Researcher: The target is a DUF982 domain-containing protein from an unclassified Mesorhizobium.

Target sequence: MATHWFSPPVYVRTDRPGVTYGCNSVEGAAEELLKWTKMGPKWRKAVQVCIDAVEDRATPEEARKAFEAAAKEEGMLLPQ

Starting antibody Fv, with heavy (HC) and light (LC) chains each numbered sequentially: VH: QVQLKQSGPGLVQPSQSLSITCTVSGFSSTYALDHWVRQSPGKGLEWLGVIYSFGYARYNTPFTSRLSINKDNSKSQVFFKMNSLQSNDTAIYYCARYNINIHRGETYWGQGTLVTVSA VL: DILLTQSPVILSVSPGERVSFSCRASQSIGDEVHWYQQRTNGSPRLLIKYASTLASGIPSRFSGSGSGTDFTLSINSVESEDIADYYCQQIFSIPLTFGAGTKLELK

Structure prediction before any mutation:
């Protein structure tokens, strides 16, 4: 269960056409990142920050920003 | 000082399962991506799958129905299991640890496990 | 899947010569290529990460270059210990893929 939430949500498209996800937790962001196929620089940073945030070495806001950047890099980011 | 030590059987009968344990020492599993790769004369190096730090696994499409990768971070172990082996699965099987740290991305490989599936 | 085409299949050279190994990707992958050396009976050994960064403990005679689709591994003065197979790997997206390799041998 998500214990490290953030706001506002980061909205991303999924692998199912027309299905979107409003991500509002570090745990949710980590699960979503691990479904993606590209492992670019922003993705690598986001995975690292999410691991740190789950272990309270980073803030949920830092994870949200990193996840948003990774979503943009992957072409998954949607407007709010 | 980083070591990946592999264990598991070398000779397998057709349709049997293969199990390999990769034990990692010398580096933390915190940012680890643990990959499995096999190498055969006919196909060269072939990526099989990965398990991420949260225990989520991804498999190469041809293997999704018969491959399972799991881990135990408290023992620094990664477990590879592949079912229904046939002669064309004869290969050297490797575990490889990739560190995701954006400044120090390092990759370390196990010694390999030769798996021979009798015809 | 991203195809990596390595050329040539075999390089035969004398000690001290400069050699280059080619890897071409079927699509642009930025700098997301690793290079490996594999000696007979050995495991793959990381030489170059992210196209151009020398891996820890690798002699400076090895270098890498390229981005996009065309990547090159170079040895500026081949030594007898460099006899091995050399592979490129793309780490841009899963499934990860390898080239078929180039064998380096001495004349």
């Amino acid at each position: 269960m998500a214990t490290h939430w953030f706001s506002p949500p980061v909205y991303v498209r999924t692998d199912r056409p027309g299905v979107t996800y409003g991500c509002n937790s570090v745990e949710g962001a980590a699960e979503e990142l691990l479904k993606w196929t590209k492992m670019g620089p922003k993705w690598r940073k986001a995975v690292q920050v999410c691991i740190d945030a789950v272990e309270d070495r980073a803030t949920p806001e830092e994870a949200r920003k990193a996840f948003e950047a990774a979503a943009k890099e992957e072409g998954m980011l949607l407007p709010q | 000082q980083v070591q990946l030590k592999q264990s598991g059987p070398g000779l397998v009968q057709p349709s049997q399962s293969l199990s390999i344990t990769c034990t990692v020492s010398g580096f933390s599993s915190t940012y680890a991506l643990d990959h499995w790769v096999r190498q055969s004369p006919g196909k060269g190096l072939e990526w099989l799958g990965v398990i991420y730090s949260f225990g989520y696994a991804r498999y190469n499409t041809p293997f999704t129905s018969r491959l399972s990768i799991n881990k135990d971070n408290s023992k620094s172990q990664v477990f590879f299991k592949m079912n229904s082996l046939q002669s064309n699965d004869t290969a050297i099987y490797y575990c490889a640890r990739y560190n995701i740290n954006i400044h120090r991305g390092e990759t370390y490989w196990g010694q390999g496990t030769l798996v021979t599936v009798s015809a | 899947d991203i195809l990596l085409t390595q050329s040539p299949v075999i390089l035969s050279v004398s000690p001290g010569e400069r050699v280059s190994f080619s890897c071409r990707a079927s699509q642009s992958i930025g700098d997301e290529v690793h290079w490996y050396q594999q000696r007979t009976n050995g495991s793959p050994r990381l030489l170059i990460k992210y196209a151009s960064t020398l891996a820890s403990g690798i002699p400076s005679r090895f270098s890498g270059s390229g981005s996009g689709t065309d990547f090159t591994l170079s040895i500026n003065s081949v030594e007898s210990e460099d006899i091995a197979d050399y592979y490129c790997q793309q780490i841009f997206s899963i499934p990860l893929t390898f080239g078929a390799g180039t064998k380096l041998e001495l004349k």

Modeller: All structures and binding effects here are model predictions, so experiments might show something different.

Researcher: What does the first step, HC L33Y + LC F92Y, do?

Modeller: It ranks far better and becomes the current lead. In CDR-H1, HC L33 only grazes target W43, whereas tyrosine rests against target W43 and V47, probably filling that nonpolar surface better. In CDR-L3, LC Y92 keeps the contact with target K38 and the backbone hydrogen bond to target M39. HC I102 also gains contact with target Q48. Neither mutation can take sole credit.

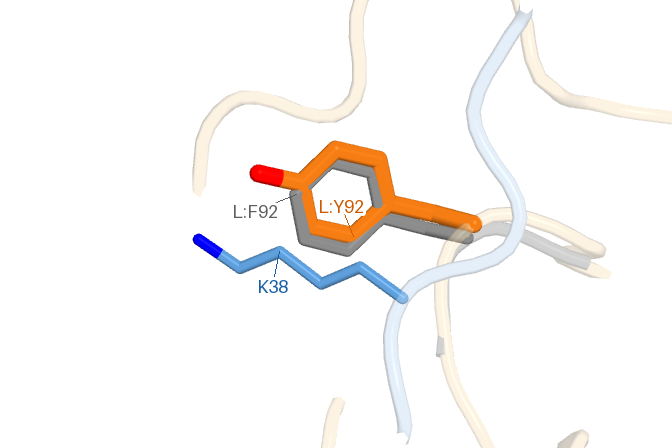
LC F92Y beside target K38, with the old side chain gray, the new one orange and the target blue. Here and below, any dashes link polar atoms that lie close in one sampled model; the text follows the consensus of the predictions, so the two can differ.

Researcher: What about HC R58Q + HC I102N?

Modeller: That scores far below the current lead. In CDR-H2, HC R58 hydrogen-bonds to the backbone of target L34, K35 and W36, while HC I102 in CDR-H3 lies against target K45 and Q48. The variant cannot be placed reliably, so its contacts are unknown. Shorter, neutral glutamine may be unable to replace arginine's several bonds.

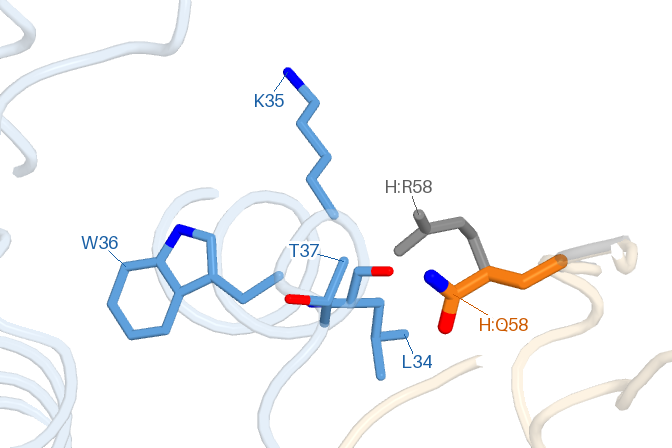
HC R58Q laid onto the earlier pose, near target L34, K35, W36 and T37.

Researcher: And HC Y33F + LC Y92P?

Modeller: The modelled interaction gets much weaker. HC F33 still meets target W43 and V47. LC P92 keeps the backbone bond to target M39 but loses target K38, and HC Y52, F54 and I100 each lose some packing. Proline may constrain the loop awkwardly, though the missing hydroxyl at HC 33 could also matter.

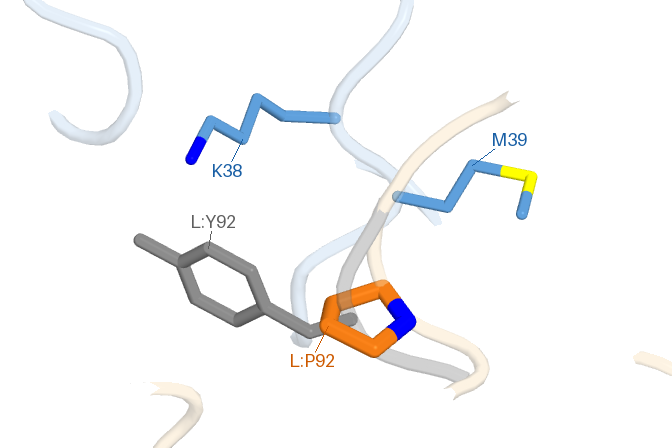
LC Y92P with target K38 and M39.

Researcher: How does HC Y33M + HC Y52E fare?

Modeller: It ranks far worse. HC M33 holds target W43 but gives up target V47. In CDR-H2, HC E52 retains target L34 but no longer reaches target W43. This hydrophobic patch seems to prefer broad rings to a flexible chain and a negative charge.

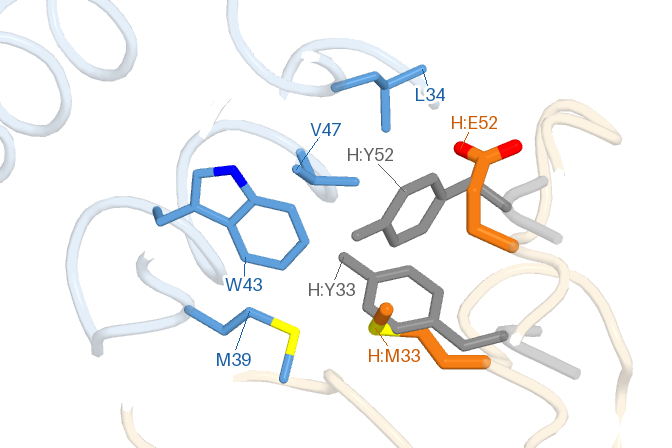
HC Y33M + HC Y52E among target L34, M39, W43 and V47.

Researcher: What happens with HC Y52T + HC A57T?

Modeller: The pair scores far below the current lead, with no dependable bound arrangement. Threonine is probably too short to span target L34 and W43 as HC Y52 does. HC A57, also in CDR-H2, has no consistent target contact to lose, so its part is unclear.

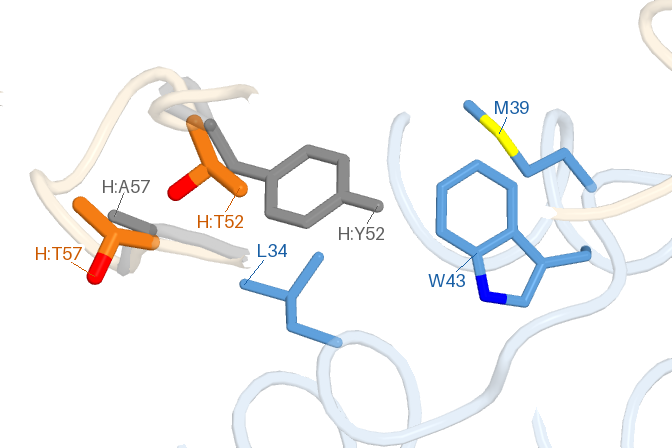
HC Y52T + HC A57T laid onto the earlier pose, near target L34, M39 and W43.

Researcher: What comes of HC S53Y + HC Y56F?

Modeller: The modelled interaction gets stronger, and both CDR-H2 mutations join the current lead. HC S53 hardly reaches target I51, but tyrosine lies against it and hydrogen-bonds to target E55, plausibly suiting a spot where nonpolar and acidic residues adjoin. HC F56 covers target L34 and K35 without the hydroxyl. Elsewhere, HC I100 gains target Q48, while HC Y33 loses target W43 and HC I102 loses some contacts.

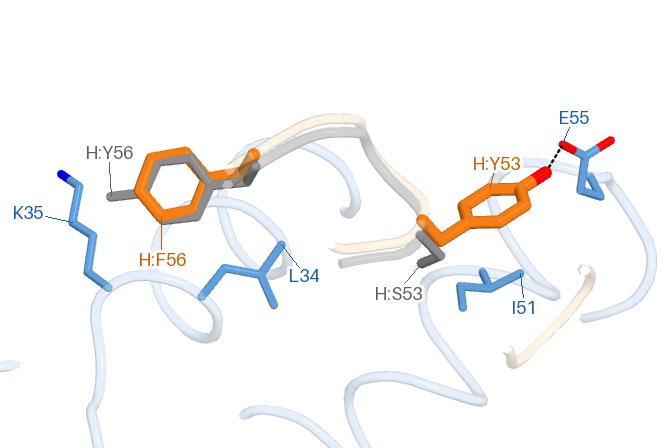
HC S53Y + HC Y56F with target L34, K35, I51 and E55.

Researcher: Where does HC N101D + LC I94R land?

Modeller: It ranks about the same, so the current lead stays. In CDR-H3, HC D101 loses asparagine's hydrogen bond to target Q48. In CDR-L3, LC R94 keeps the contacts with target T37 and M39 and adds bonds to the backbone of target L34 and W36. However, HC R58 loses its bonds to target K35 and W36, so the arginines may be competing for one stretch of backbone.

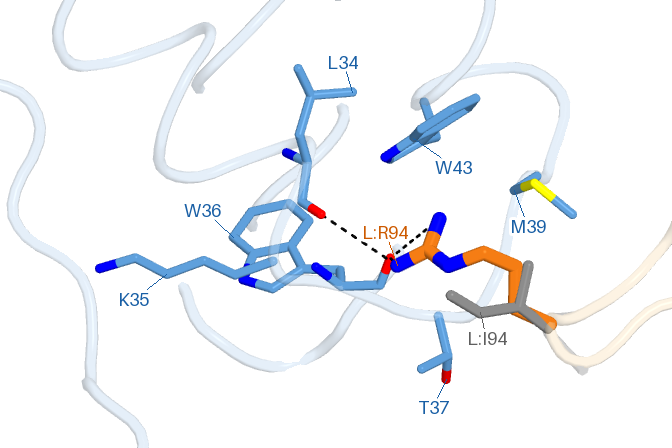
LC I94R with target L34, K35, W36, T37, M39 and W43.

Researcher: And LC Y92W + LC S93Y, both in CDR-L3?

Modeller: That step ranks far worse. LC W92 keeps the old contacts and extends to target G40 and P41, while LC Y93 meets target K38 as serine does. The heavy chain gains some contacts and loses others, including HC F54 on target C50 and HC I100 on target Q48. The contacts do not readily explain so large a drop.

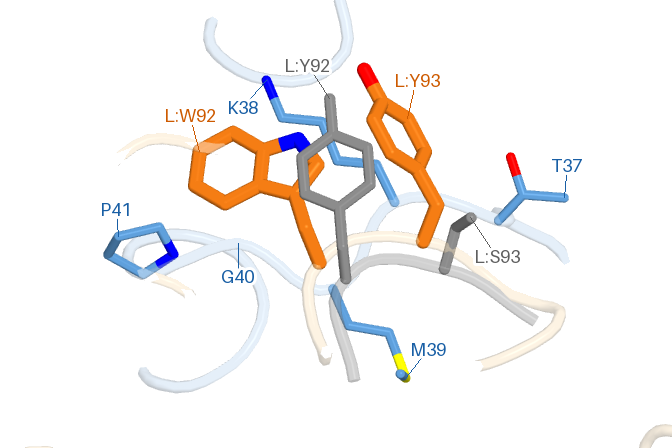
LC Y92W + LC S93Y along target T37, K38, M39, G40 and P41.

Researcher: What does HC Y31L + HC Y53F give?

Modeller: A much weaker modelled interaction, and no trustworthy placement. In the current lead, HC Y31 of CDR-H1 lies across target Q48, I51 and D52, hydrogen-bonding to the last, and HC Y53 bonds to target E55. Both replacements lack a hydroxyl, which probably leaves those acidic residues without their partners.

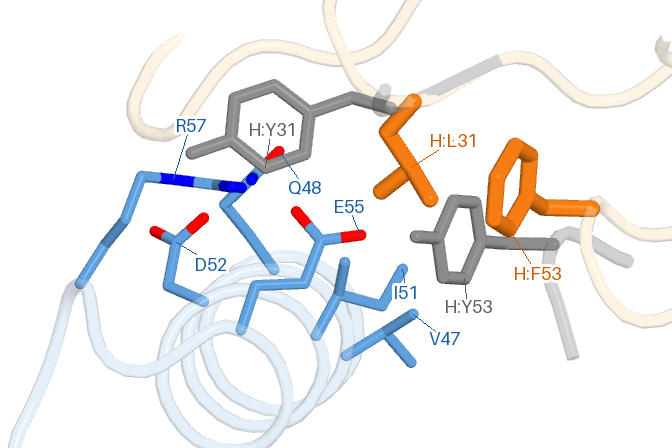
HC Y31L + HC Y53F near target Q48, I51, D52 and E55.

Researcher: How about HC N101R + LC Y92F?

Modeller: It scores far below the current lead. HC R101 leans on target Q48 but loses the hydrogen bond. LC F92, the starting residue, makes the same contacts as tyrosine. HC F54 also loses target C50, and HC I100 loses target W43. Bulky arginine may disturb CDR-H3, but its effect cannot be separated from the reversion.

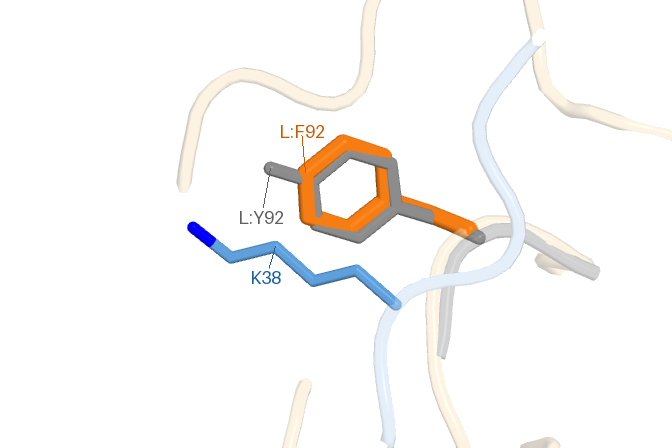
LC Y92F next to target K38.

Researcher: What is the result of HC I100L + LC I91L?

Modeller: It ranks better and is carried forward as the current lead. In CDR-H3, HC L100 still nestles against target W43, R44, V47 and Q48, and adds a backbone hydrogen bond to that glutamine. Moving the side chain's branch outward may let the loop settle. In CDR-L3, LC 91 only brushes target M39 before and after, although HC Y33 now packs against that methionine, so an indirect contribution is possible.

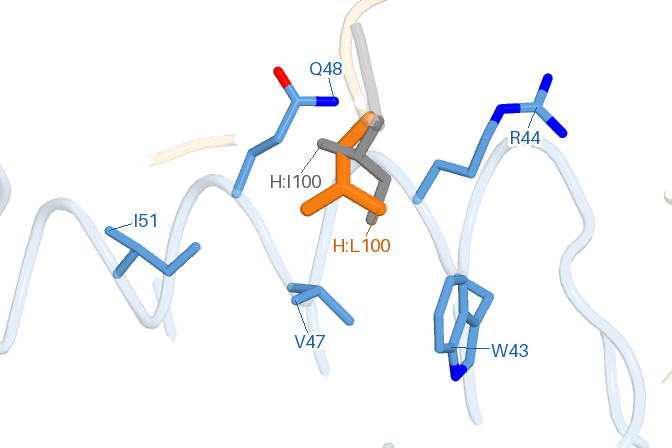
HC I100L with target W43, R44, V47, Q48 and I51.

Researcher: And HC T30Y + HC Y31L, in CDR-H1?

Modeller: The modelled interaction gets weaker. HC T30's hydrogen bond to target R57 gives way to a tyrosine that touches and bonds to target D52. HC L31 keeps only target Q48, losing target I51 and D52. The new tyrosine may partly stand in for the one removed next door.

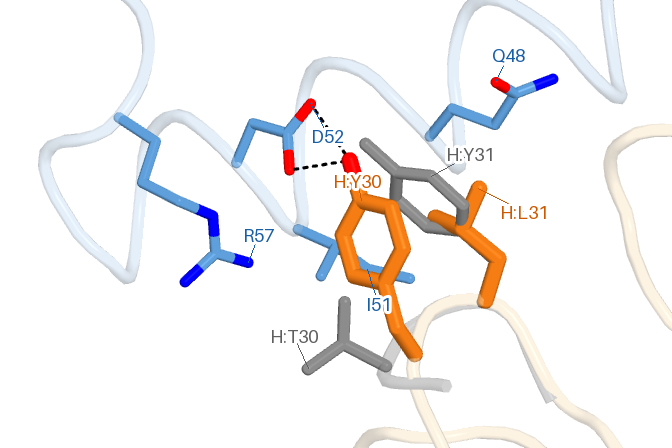
HC T30Y + HC Y31L with target Q48, I51, D52 and R57.

Researcher: What about HC Y31L + HC N101D?

Modeller: This pairing ranks far worse. HC L31 again reaches only target Q48, HC D101 loses its hold on that residue, and HC T30 and F54 shed contacts too. HC N101D appears in an earlier neutral step, which points suspicion at the lost tyrosine without isolating it.

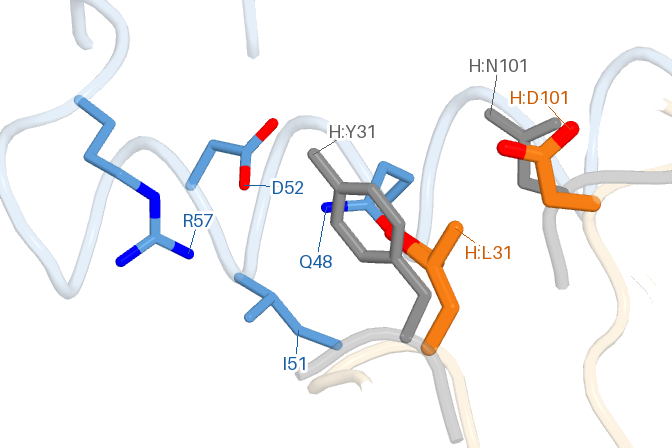
HC Y31L + HC N101D with target Q48, I51, D52 and R57.

Researcher: How does HC Y31E + HC I102F compare?

Modeller: It scores far below the current lead. HC E31 merely skims target Q48, losing the ring's packing and possibly being repelled by target D52. HC I102 only grazes target R44 in the current lead, and phenylalanine finds no lasting contact. HC T30, F56 and L100 also lose contacts.

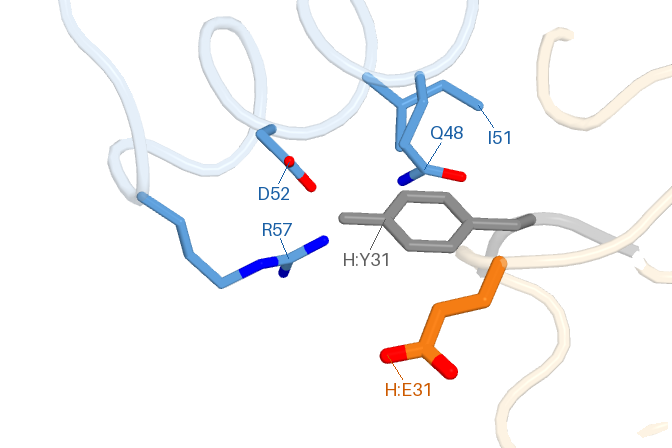
HC Y31E near target Q48, I51, D52 and R57.

Researcher: What follows from HC Y31L + HC Y52T?

Modeller: The modelled interaction gets much weaker, and the binder shifts on the target. HC L31 now meets target L34 and I51, while HC T52 trades tyrosine's packing on target L34, M39 and W43 for glancing contacts along target L34 to T37. HC Y53 loses target I51 and E55. The two replaced rings probably help set the binder's orientation.

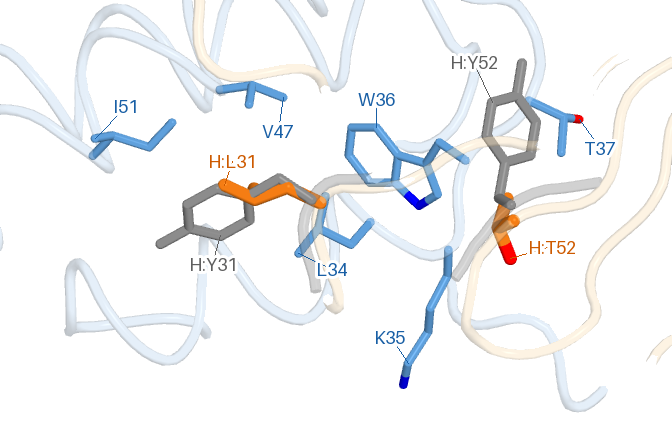
HC Y31L + HC Y52T, with the old binder laid onto the new pose, near target L34 to T37, V47 and I51.

Researcher: And HC Y52G + HC N101L?

Modeller: It ranks far worse. With no side chain, HC G52 leaves target L34, M39 and W43, and the nonpolar side chain of HC L101 cannot hydrogen-bond to target Q48. HC Y33 moves from target M39 to target L34 and V47, apparently without making up the loss.

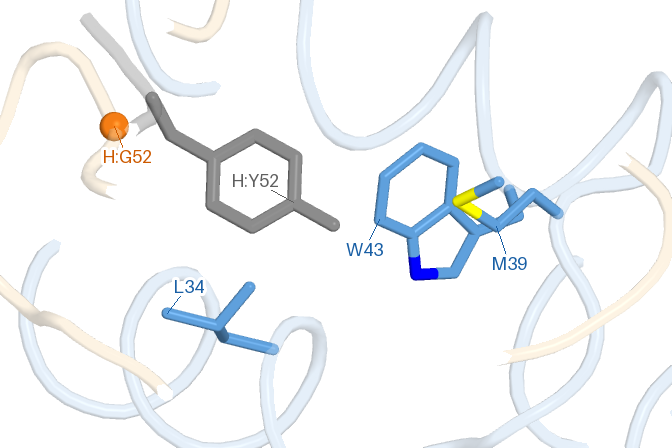
HC Y52G with target L34, M39 and W43.

Researcher: Which design is best overall?

Modeller: The one carrying HC L33Y + HC S53Y + HC Y56F + HC I100L + LC I91L + LC F92Y. It ranks far better than the start, and its interface is predicted with confidence.

Its sequence: VH: QVQLKQSGPGLVQPSQSLSITCTVSGFSSTYAYDHWVRQSPGKGLEWLGVIYYFGFARYNTPFTSRLSINKDNSKSQVFFKMNSLQSNDTAIYYCARYNLNIHRGETYWGQGTLVTVSA VL: DILLTQSPVILSVSPGERVSFSCRASQSIGDEVHWYQQRTNGSPRLLIKYASTLASGIPSRFSGSGSGTDFTLSINSVESEDIADYYCQQLYSIPLTFGAGTKLELK

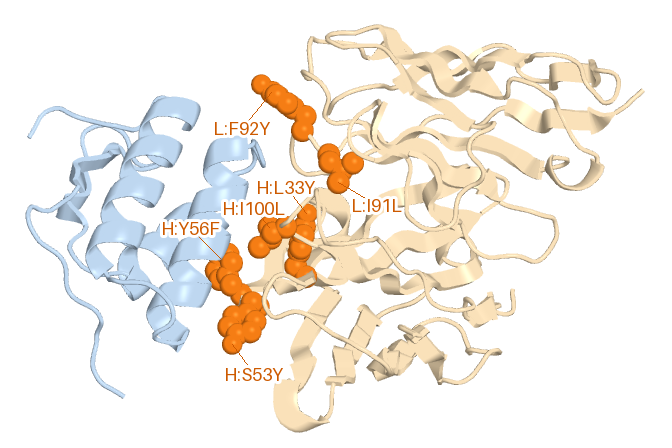
The final complex, with the target pale blue, the binder pale orange and side chains that differ from the start as orange spheres.

Researcher: So what does this target want from a binder?

Modeller: The predictions favor aromatic cover for its nonpolar surface: HC Y33 on target M39, HC Y52 on target L34, M39 and W43, HC F54 between target L34 and I51, and HC F56 on target L34 and K35. Leucine at HC 100 suits the helix from target W43 to Q48. At the acidic edge, they favor tyrosines at HC 31 and 53, with rings on target I51 and hydroxyls reaching target D52 and E55.

Polar contacts surround this core. HC R58 bonds to the target backbone, HC N101 to target Q48 and HC T30 to target R57, while LC E32 forms a salt bridge with target R44. LC Y92 and I94 pair backbone to backbone with target M39 and T37.

Because the mutations come in pairs, single-position preferences remain inferences. The predictions argue against small or acidic residues at HC 52, leucine or glutamate at HC 31, glutamine at HC 58, and proline at LC 92 or extra bulk at LC 92 and 93. They favor adding contacts while keeping the central rings and their hydrogen bonds in place.